# Fitting an antibody to a phage connector protein

How does an antibody grip a surface where exposed hydrophobic side chains lie among acidic ones? It must cover the oily groups without stranding charges away from water. That is the problem posed by these helices and loops of the phage gp6-like head-tail connector protein from Lactobacillales.

Target: MNVEVIVTDELLKKFKARMKIFHTAEDDDLKDILAASKRDVLSLVGSTAETDERTTELILNRSRYVYNDRLEFFHEHFQSIIFDLSLEYATDLDGDVDADQSTV

Starting antibody Fv: VH: QVQLVQSGAEVKKPGASVKVSCKASGYTFTRYYLHWVRQAPGQGLEWMGYIIPITGFTSYHQNFKDRVTMTRDTSISTAYMELSRLRSDDTAVYYCARLSFRVRKKTASAIWGQGTTVTVSS VL: DIVMSQSPSSLSASVGDRVTITCKSSQSLLRERNNLNWLAWYQQKPGKSPKLLIYWASLLQSGVPDRFSGSGSGTDFTLTISSLQPEDFATYYCQQLSPHLTFGQGTKLEIK

Co-folded model of the target and the binder:
């Protein structure tokens, strides 16, 4: 799935501040990392979770893991928050009304 | 309409592997976690793990972590559970289940496959 | 992982009896952010897949008779059947709803 996401200047500035990156030489690469992270996180927790502060933290942490070549550990390390957000923001029942549990 | 249909019964020898399939229909396969649960004869339900179909990420119970692999093929809405290095105490019915619990709407659904009997004997 | 302990492991009762089954968790299942207890109850009859009865500790699933109810908070939970019917003879499981969705060991309810 190729979901279009917007990486705001505010998100980029927040990420750079957290990583203590004070130059602009990597900005295009950092935006690409943030876009991929936002796409992946929203696919895990639901697009309606976009404004939740925990979702923002997941995006920033995934991006930090990508930047530091540790992406393979991200999901395991954050699985509890990902799980909780997915239950809080699940869209599955709303989109599948006719596919309810009455078919048991 | 919503259903999970599992592959048929298997008989295996100790040391072999088994791969059980679970085909979903009647809903958007990638929007729900899919769980695997087993039940040995006369015993309770044992949660094995889940897969997140949209990403393929898995989380396994510690008792199975070294022997279980859960996968999916989103093009055919099918999940798989493979258990390796089988032992006689792996004889059980294996279920796939779509377990969905909504926090904000305070709703839930539980859709179970019919179960797949795996018998491990010499 | 959170350990779930059910009591009793088996129970004999007659049609019309009030039945209670308890479930204890090794850690609190109450999530303060949403004020919900992350616990479910299932019924299973021989040869059948489990059926969801109760979720969030106390909410009754659609299509489940109102003689079933769930109560408790934190670490101690109870499933109650107010007037036992012949179709209620089954095994009952609690399940905690953290990322590793472990079950209690089950309570077998038999006809006296």
């Amino acid at each position: 799935m190729n979901v279009e996401v917007i990486v705001t200047d505010e998100l980029l500035k927040k990420f750079k501040a957290r990583m203590k990156i004070f130059h602009t030489a990597e900005d295009d690469d950092l935006k690409d990392i943030l876009a991929a992270s936002k796409r992946d996180v929203l696919s895990l927790v639901g697009s309606t979770a976009e404004t939740d502060e925990r979702t923002t933290e997941l995006i920033l942490n995934r991006s930090r893991y990508v930047y530091n070549d540790r992406l393979e550990f991200f999901h395991e390390h954050f699985q509890s928050i990902i799980f909780d957000l997915s239950l809080e923001y699940a869209t599955d029942l709303d989109g599948d009304v006719d596919a309810d549990q009455s078919t048991v | 309409q919503v259903q999970l249909v599992q592959s048929g019964a298997e008989v295996k020898k100790p040391g072999a592997s088994v791969k059980v399939s679970c085909k979903a229909s009647g809903y958007t396969f990638t929007r729900y976690y899919l769980h695997w649960v087993r039940q040995a004869p006369g015993q309770g339900l044992e949660w094995m793990g889940y897969i997140i179909p949209i990403t393929g990420f898995t989380s396994y119970h510690q008792n199975f972590k070294d022997r279980v692999t859960m996968t999916r093929d989103t093009s055919i809405s099918t999940a798989y559970m493979e258990l390796s290095r089988l032992r006689s105490d792996d004889t059980a019915v294996y279920y796939c289940a779509r377990l969905s619990f909504r926090v904000r709407k305070k709703t839930a659904s539980a859709i179970w496959g019919q179960g797949t009997t795996v018998t491990v004997s010499s | 992982d959170i350990v779930m302990s059910q009591s009793p492991s088996s129970l004999s009762a007659s049609v019309g009896d009030r039945v209670t089954i308890t479930c204890k968790s090794s850690q609190s299942l109450l999530r303060e952010r949403n004020n919900l207890n992350w616990l479910a109850w299932y019924q299973q009859k021989p040869g059948k897949s489990p059926k969801l009865l109760i979720y969030w500790a106390s909410l009754l699933q659609s299509g489940v008779p109102d003689r079933f109810s769930g109560s408790g908070s934190g670490t101690d939970f109870t499933l109650t059947i107010s007037s036992l019917q012949p179709e209620d003879f089954a095994t009952y499981y609690c399940q905690q709803l953290s990322p590793h969705l472990t079950f209690g060991q089950g309570t077998k309810l038999e006809i006296k």

Numbering is sequential along each chain. Every structure and binding effect here is computed, not measured. Each variant builds on the incumbent, the best design so far, and is compared with it.

## Heavy-chain S to D at position 59, light-chain L to Y at position 101

What do a new acid and an aromatic ring bring? Predicted affinity falls sharply. In the incumbent, heavy-chain S59 hydrogen-bonds to target Q79, and light-chain L101 rests against target F83. The variant cannot be placed reliably, and either mutation could be responsible.

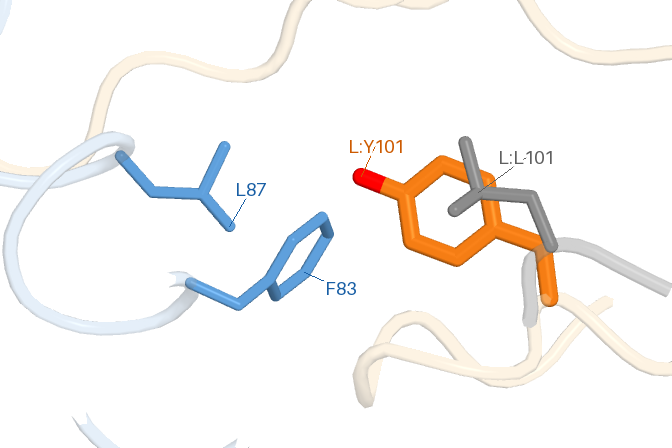
Light-chain L to Y at position 101, old side chain gray and new orange, with target F83 and L87 in blue. Dashes in these pictures mark polar contacts in a single prediction; the text follows the consensus of the predictions, so the two can differ.

## Light-chain R to Q at position 33 and W to Q at position 38

Can glutamine replace both arginine and tryptophan? The predicted effect is strongly negative. Light-chain R33 normally forms a salt bridge with target E53, while W38 covers target D84 and L87. No dependable pose emerges, perhaps because glutamine supplies neither charge nor a broad ring.

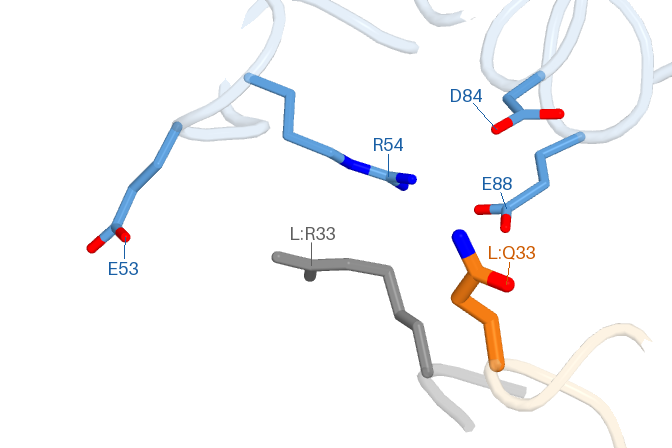
Light-chain R to Q at position 33, with target E53, R54, D84 and E88.

## Heavy-chain R to M at position 104, light-chain P to V at position 99

How do methionine and valine fare? Predicted affinity drops steeply. The incumbent lays heavy-chain R104 against target E88 and Y89, and light-chain P99 against target S80 and F83. Where their replacements sit is uncertain.

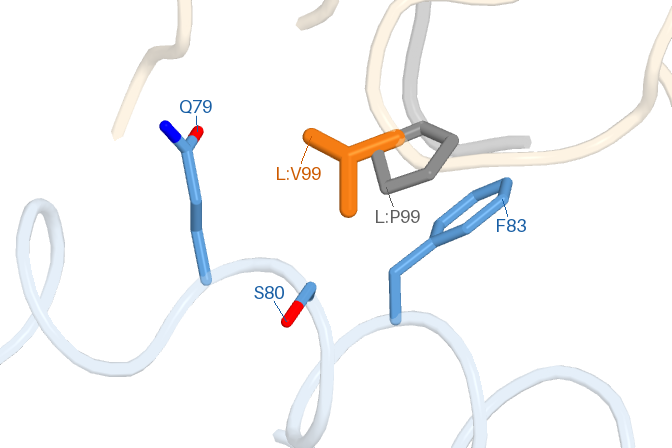
Light-chain P to V at position 99, with target Q79, S80 and F83.

## Heavy-chain S to V at position 109

Does valine for serine matter in CDR-H3? Predicted affinity falls. Heavy-chain S109 has no stable target contact, and the variant has no trustworthy pose, so contacts cannot explain this.

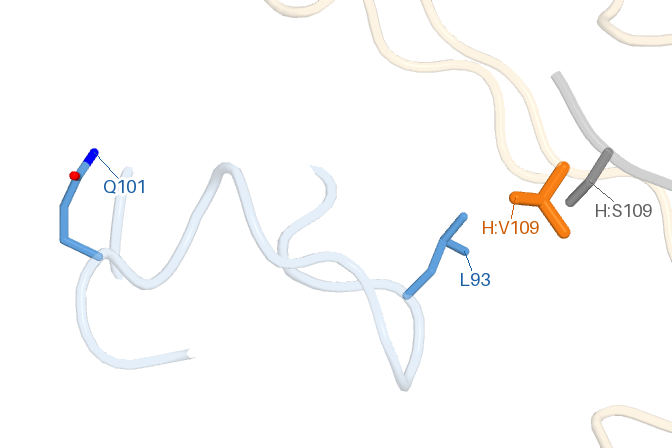
Heavy-chain S to V at position 109, with target L93 and Q101.

## Heavy-chain T to N at position 28, light-chain W to Y at position 38

What about asparagine in CDR-H1 and a smaller aromatic in CDR-L1? Predicted affinity rises, and both mutations carry forward. Light-chain Y38 keeps tryptophan's contact with target L87 but leaves D84, possibly freeing that acid to meet water. Heavy-chain positions 28 and 32 lose their hydrogen bonds to target D96, which gains salt bridges to heavy-chain R102 and K105. Neither mutation can be credited alone.

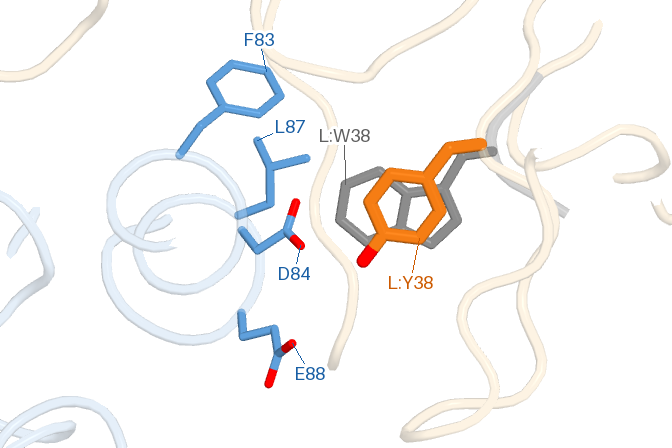
Light-chain W to Y at position 38, with target F83, D84, L87 and E88.

## Heavy-chain Y to S at position 33 and Y to F at position 50

What if one tyrosine loses its ring and another its hydroxyl? The predicted effect is heavily negative. Heavy-chain Y33 lies against target F83, whereas serine only grazes target S86. Heavy-chain position 50 trades its hydrogen bond to target Q79 for contact with F83. The pose shifts, and heavy-chain V103 loses its backbone hydrogen bond to target L87.

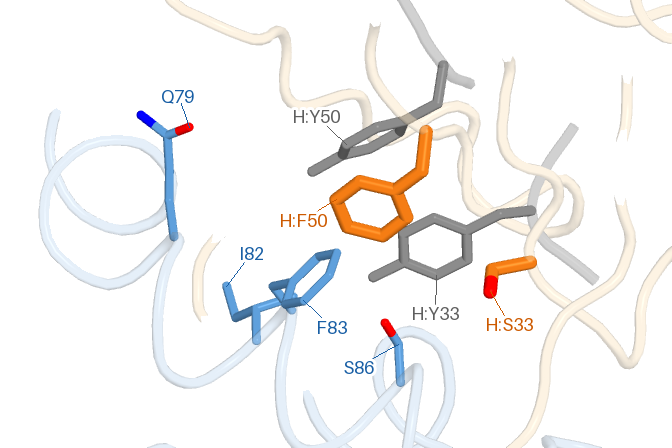
Heavy-chain Y to S at position 33 and Y to F at position 50, with target Q79, F83 and S86.

## Heavy-chain Y to P at position 50 and R to N at position 102

Do proline and asparagine suit these positions? Predicted affinity plunges, with no reliable pose. Heavy-chain Y50's hydrogen bond to target Q79 and R102's salt bridge to target D96 depend on the groups removed. Proline may also distort the backbone.

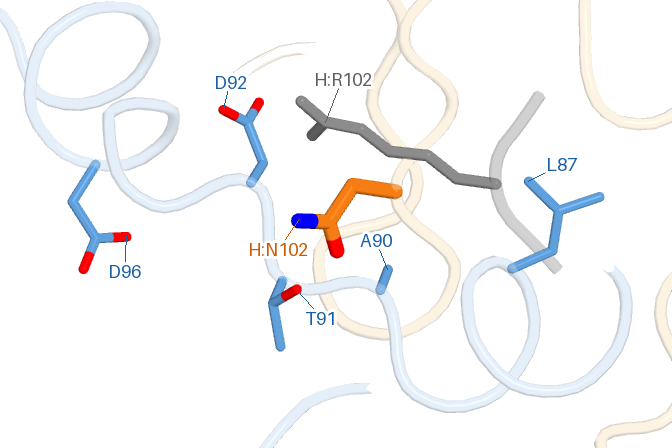
Heavy-chain R to N at position 102, with target T91, D92 and D96.

## Heavy-chain R to N at position 31 and I to H at position 54

What comes of asparagine and histidine here? The predicted effect is negative. Heavy-chain R31 hydrogen-bonds to target D92's backbone and touches L93; the shorter asparagine only brushes T91 and L93. Heavy-chain H54 meets target S43 more fully than isoleucine does, but heavy-chain I52 leaves target L44.

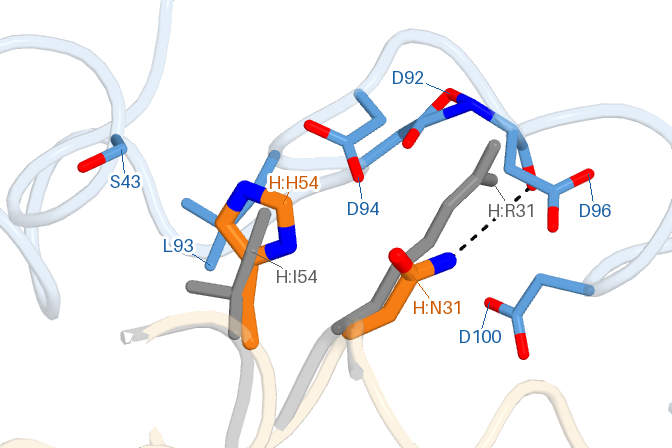
Heavy-chain R to N at position 31 and I to H at position 54, the old binder overlaid on the new pose, with target S43, D92 and L93.

## Light-chain P to Y at position 99 and H to Y at position 100

How do adjacent tyrosines behave in CDR-L3? Predicted affinity falls a long way. Light-chain P99 spans target Q79, S80 and F83; tyrosine keeps only S80. Light-chain Y100 turns a glancing contact with target Q79 into a hydrogen bond, apparently too little compensation.

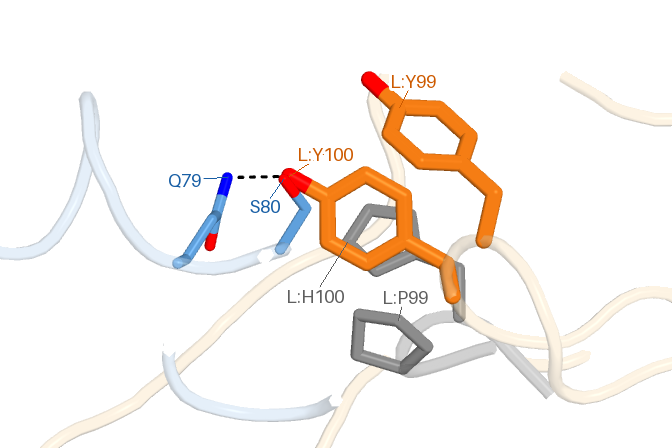
Light-chain P to Y at position 99 and H to Y at position 100, the old binder overlaid on the new pose, with target Q79 and S80.

## Light-chain H to L at position 100

And leucine alone for that histidine? Predicted affinity declines. Both residues merely skim target Q79, but neighboring light-chain P99 loses target Q79 and F83, suggesting that position 100 helps seat the proline.

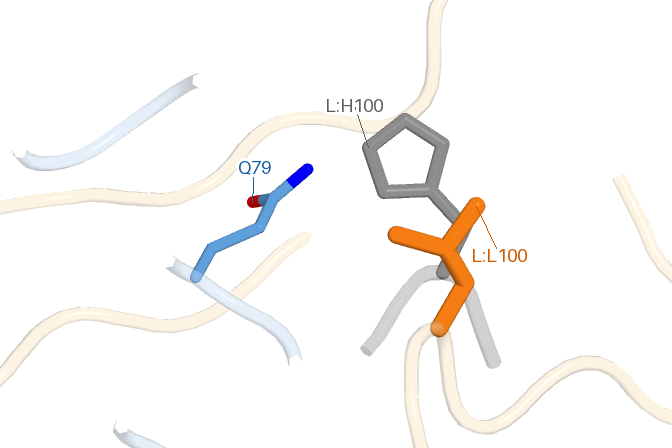
Light-chain H to L at position 100, with target Q79.

## Heavy-chain Y to L at position 33 and I to N at position 54

Can leucine and asparagine serve here? The predicted effect is strongly negative, and the pose is unresolved. Heavy-chain I54 scarcely reaches target S43, so suspicion falls on removing heavy-chain Y33's ring from target F83.

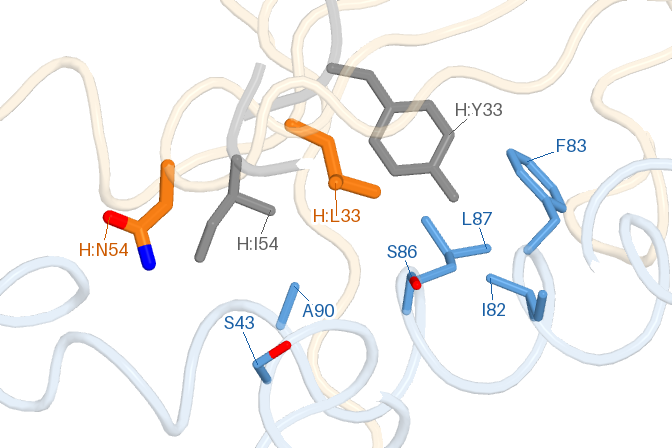
Heavy-chain Y to L at position 33 and I to N at position 54, with target S43 and F83.

## Heavy-chain Y to L at position 33 and F to Y at position 57

What if that leucine accompanies an added hydroxyl instead? Predicted affinity again falls sharply, without a credible pose. Heavy-chain F57 ordinarily meets target H75 and E76. Leucine is the shared suspect, though never tested alone.

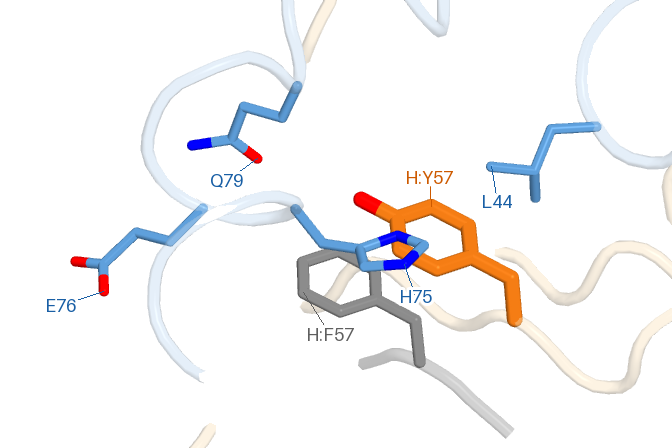
Heavy-chain F to Y at position 57, with target L44, H75, E76 and Q79.

## Heavy-chain Y to T at position 33 and F to W at position 101

What follows from removing one ring and enlarging another? The predicted effect is negative. Heavy-chain T33 lets go of target F83, while heavy-chain W101, like phenylalanine, stays peripheral near target L87. The pose moves, costing packing against target L44 and heavy-chain S59's hydrogen bond to target Q79.

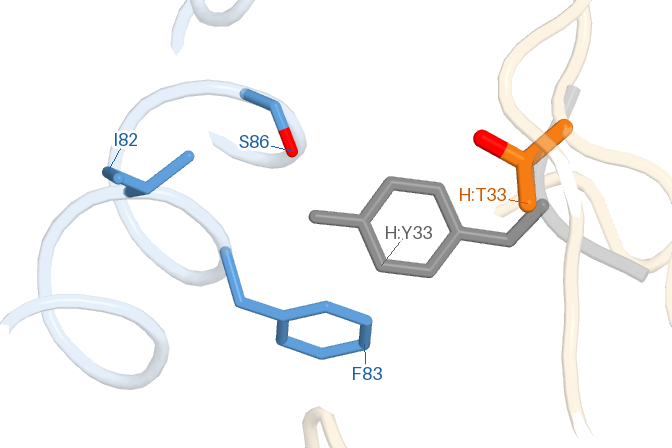
Heavy-chain Y to T at position 33, with target I82, F83 and S86.

## Heavy-chain R to Y at position 104, light-chain Y to M at position 38

Will tyrosine in CDR-H3 and methionine in CDR-L1 fit? Predicted affinity drops greatly. Heavy-chain R104 lies against target Y89, and light-chain Y38 against target L87. The variant's placement is too uncertain to show what replaces those contacts.

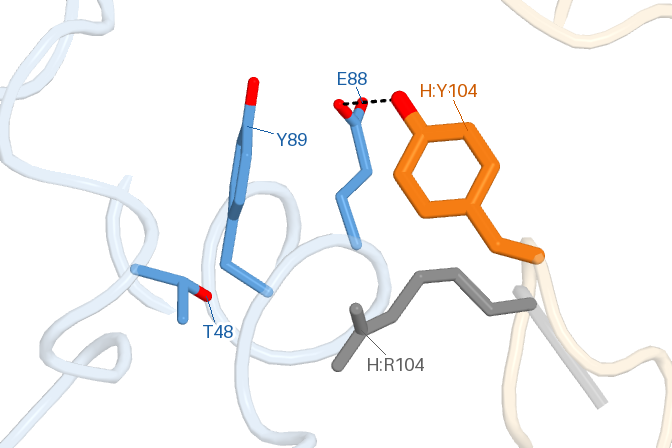
Heavy-chain R to Y at position 104, with target T48, E88 and Y89.

## Heavy-chain R to Y at position 31, light-chain L to M at position 97

What about tyrosine in CDR-H1 and methionine in CDR-L3? Predicted affinity is essentially unchanged, so the incumbent stays. Heavy-chain Y31 forfeits arginine's hydrogen bond to target D92 but touches L93 and D94. Light-chain M97 meets target F83 more fully than leucine, while heavy-chain K105 loses its salt bridge. Gains and losses may cancel.

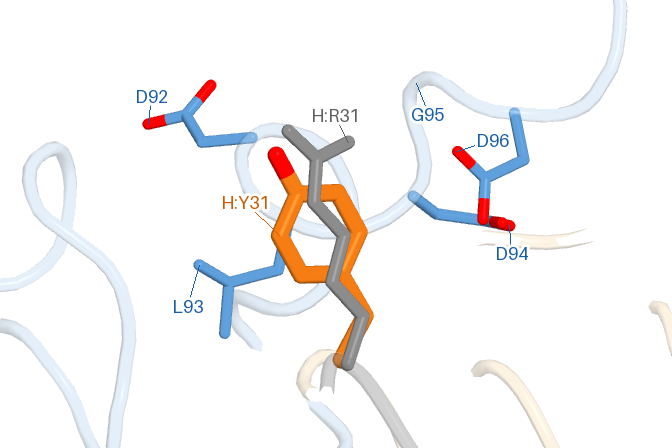
Heavy-chain R to Y at position 31, with target D92, L93 and D94.

## Heavy-chain R to N at position 104 and K to Y at position 105

What happens when both basic residues become neutral? Predicted affinity falls. Heavy-chain position 104 exchanges packing against target Y89 for a hydrogen bond to E88's backbone. Heavy-chain Y105 finds no lasting partner, and target D96 loses its salt bridges to heavy-chain positions 102 and 105, a plausible cost.

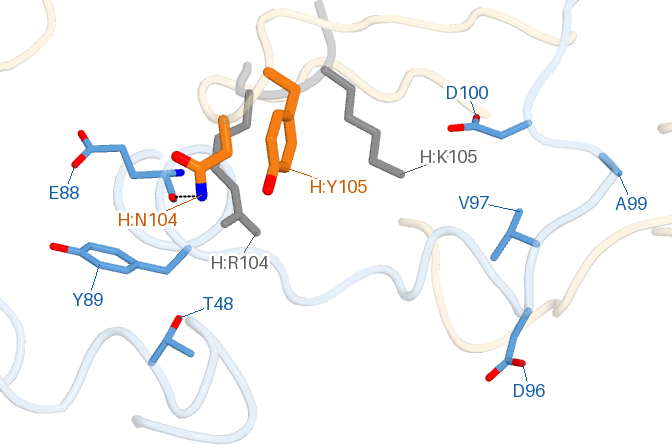
Heavy-chain R to N at position 104 and K to Y at position 105, with target E88, Y89 and D96.

## Light-chain Y to Q at position 38 and S to D at position 98

How are glutamine and aspartate received? The predicted effect is severely negative, leaving no convincing pose. Light-chain Y38 covers target L87, and light-chain S98 grazes target F83. An amide and an acid probably suit these oily neighbors poorly.

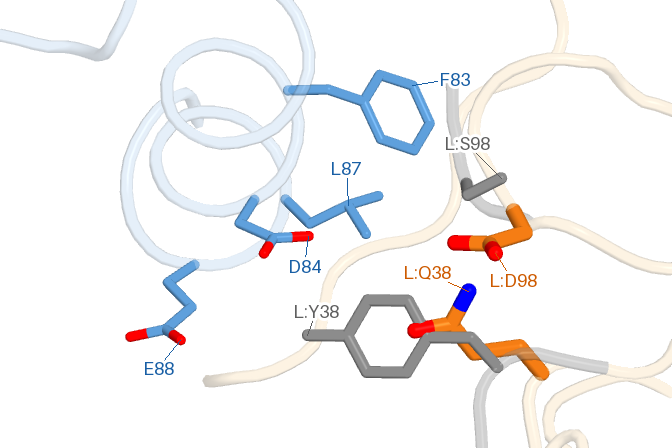
Light-chain Y to Q at position 38 and S to D at position 98, with target F83, D84 and L87.

## Heavy-chain T to I at position 55

What does isoleucine for threonine do in CDR-H2? The predicted effect is positive, and this variant becomes the incumbent. Heavy-chain I55 keeps threonine's contact with target L44 and also reaches H75. The added nonpolar surface seems to outweigh losing heavy-chain I52's contact with target L44 and heavy-chain R102's salt bridge to target D96.

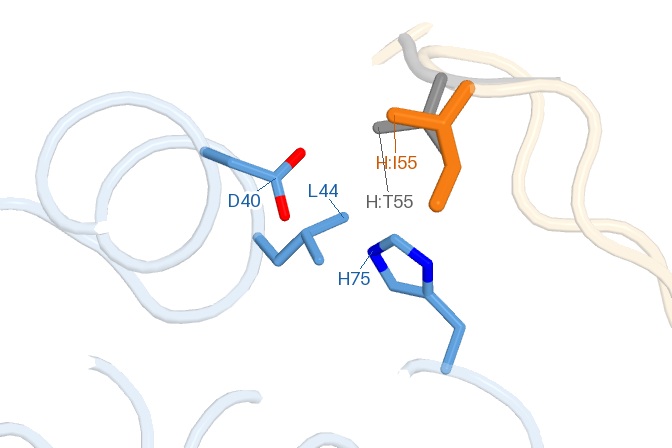
Heavy-chain T to I at position 55, with target D40, L44 and H75.

## What this target wants

The best design combines heavy-chain T to N at position 28 and T to I at position 55 with light-chain W to Y at position 38. Its interface is confidently modelled, and its predicted affinity far exceeds the start's.

Final design: VH: QVQLVQSGAEVKKPGASVKVSCKASGYNFTRYYLHWVRQAPGQGLEWMGYIIPIIGFTSYHQNFKDRVTMTRDTSISTAYMELSRLRSDDTAVYYCARLSFRVRKKTASAIWGQGTTVTVSS VL: DIVMSQSPSSLSASVGDRVTITCKSSQSLLRERNNLNYLAWYQQKPGKSPKLLIYWASLLQSGVPDRFSGSGSGTDFTLTISSLQPEDFATYYCQQLSPHLTFGQGTKLEIK

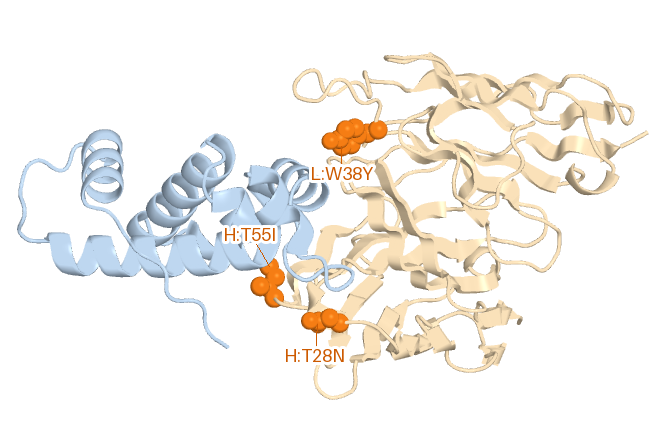
The final complex, target pale blue and antibody pale orange, with mutated side chains as orange spheres.

The predictions favor nonpolar cover on the helices: heavy-chain Y33 and compact light-chain P99 against target F83, aromatic light-chain Y38 against target L87, and heavy-chain I55 and F57 across target L44, H75 and E76.

Around that core, they favor polar partners. Heavy-chain Y50 and S59 hydrogen-bond to target Q79, and heavy-chain V103 pairs backbones with target L87. Light-chain R31, light-chain R33 and heavy-chain K105 bring positive charge to target D84, E53 and D96, respectively.

They disfavor removing the rings at heavy-chain 33 or light-chain 38, disturbing light-chain P99, neutralizing CDR-H3's basic residues, and adding acids near target Q79 or F83. Most of these cautions rest on paired mutations, so they remain tentative for any single position.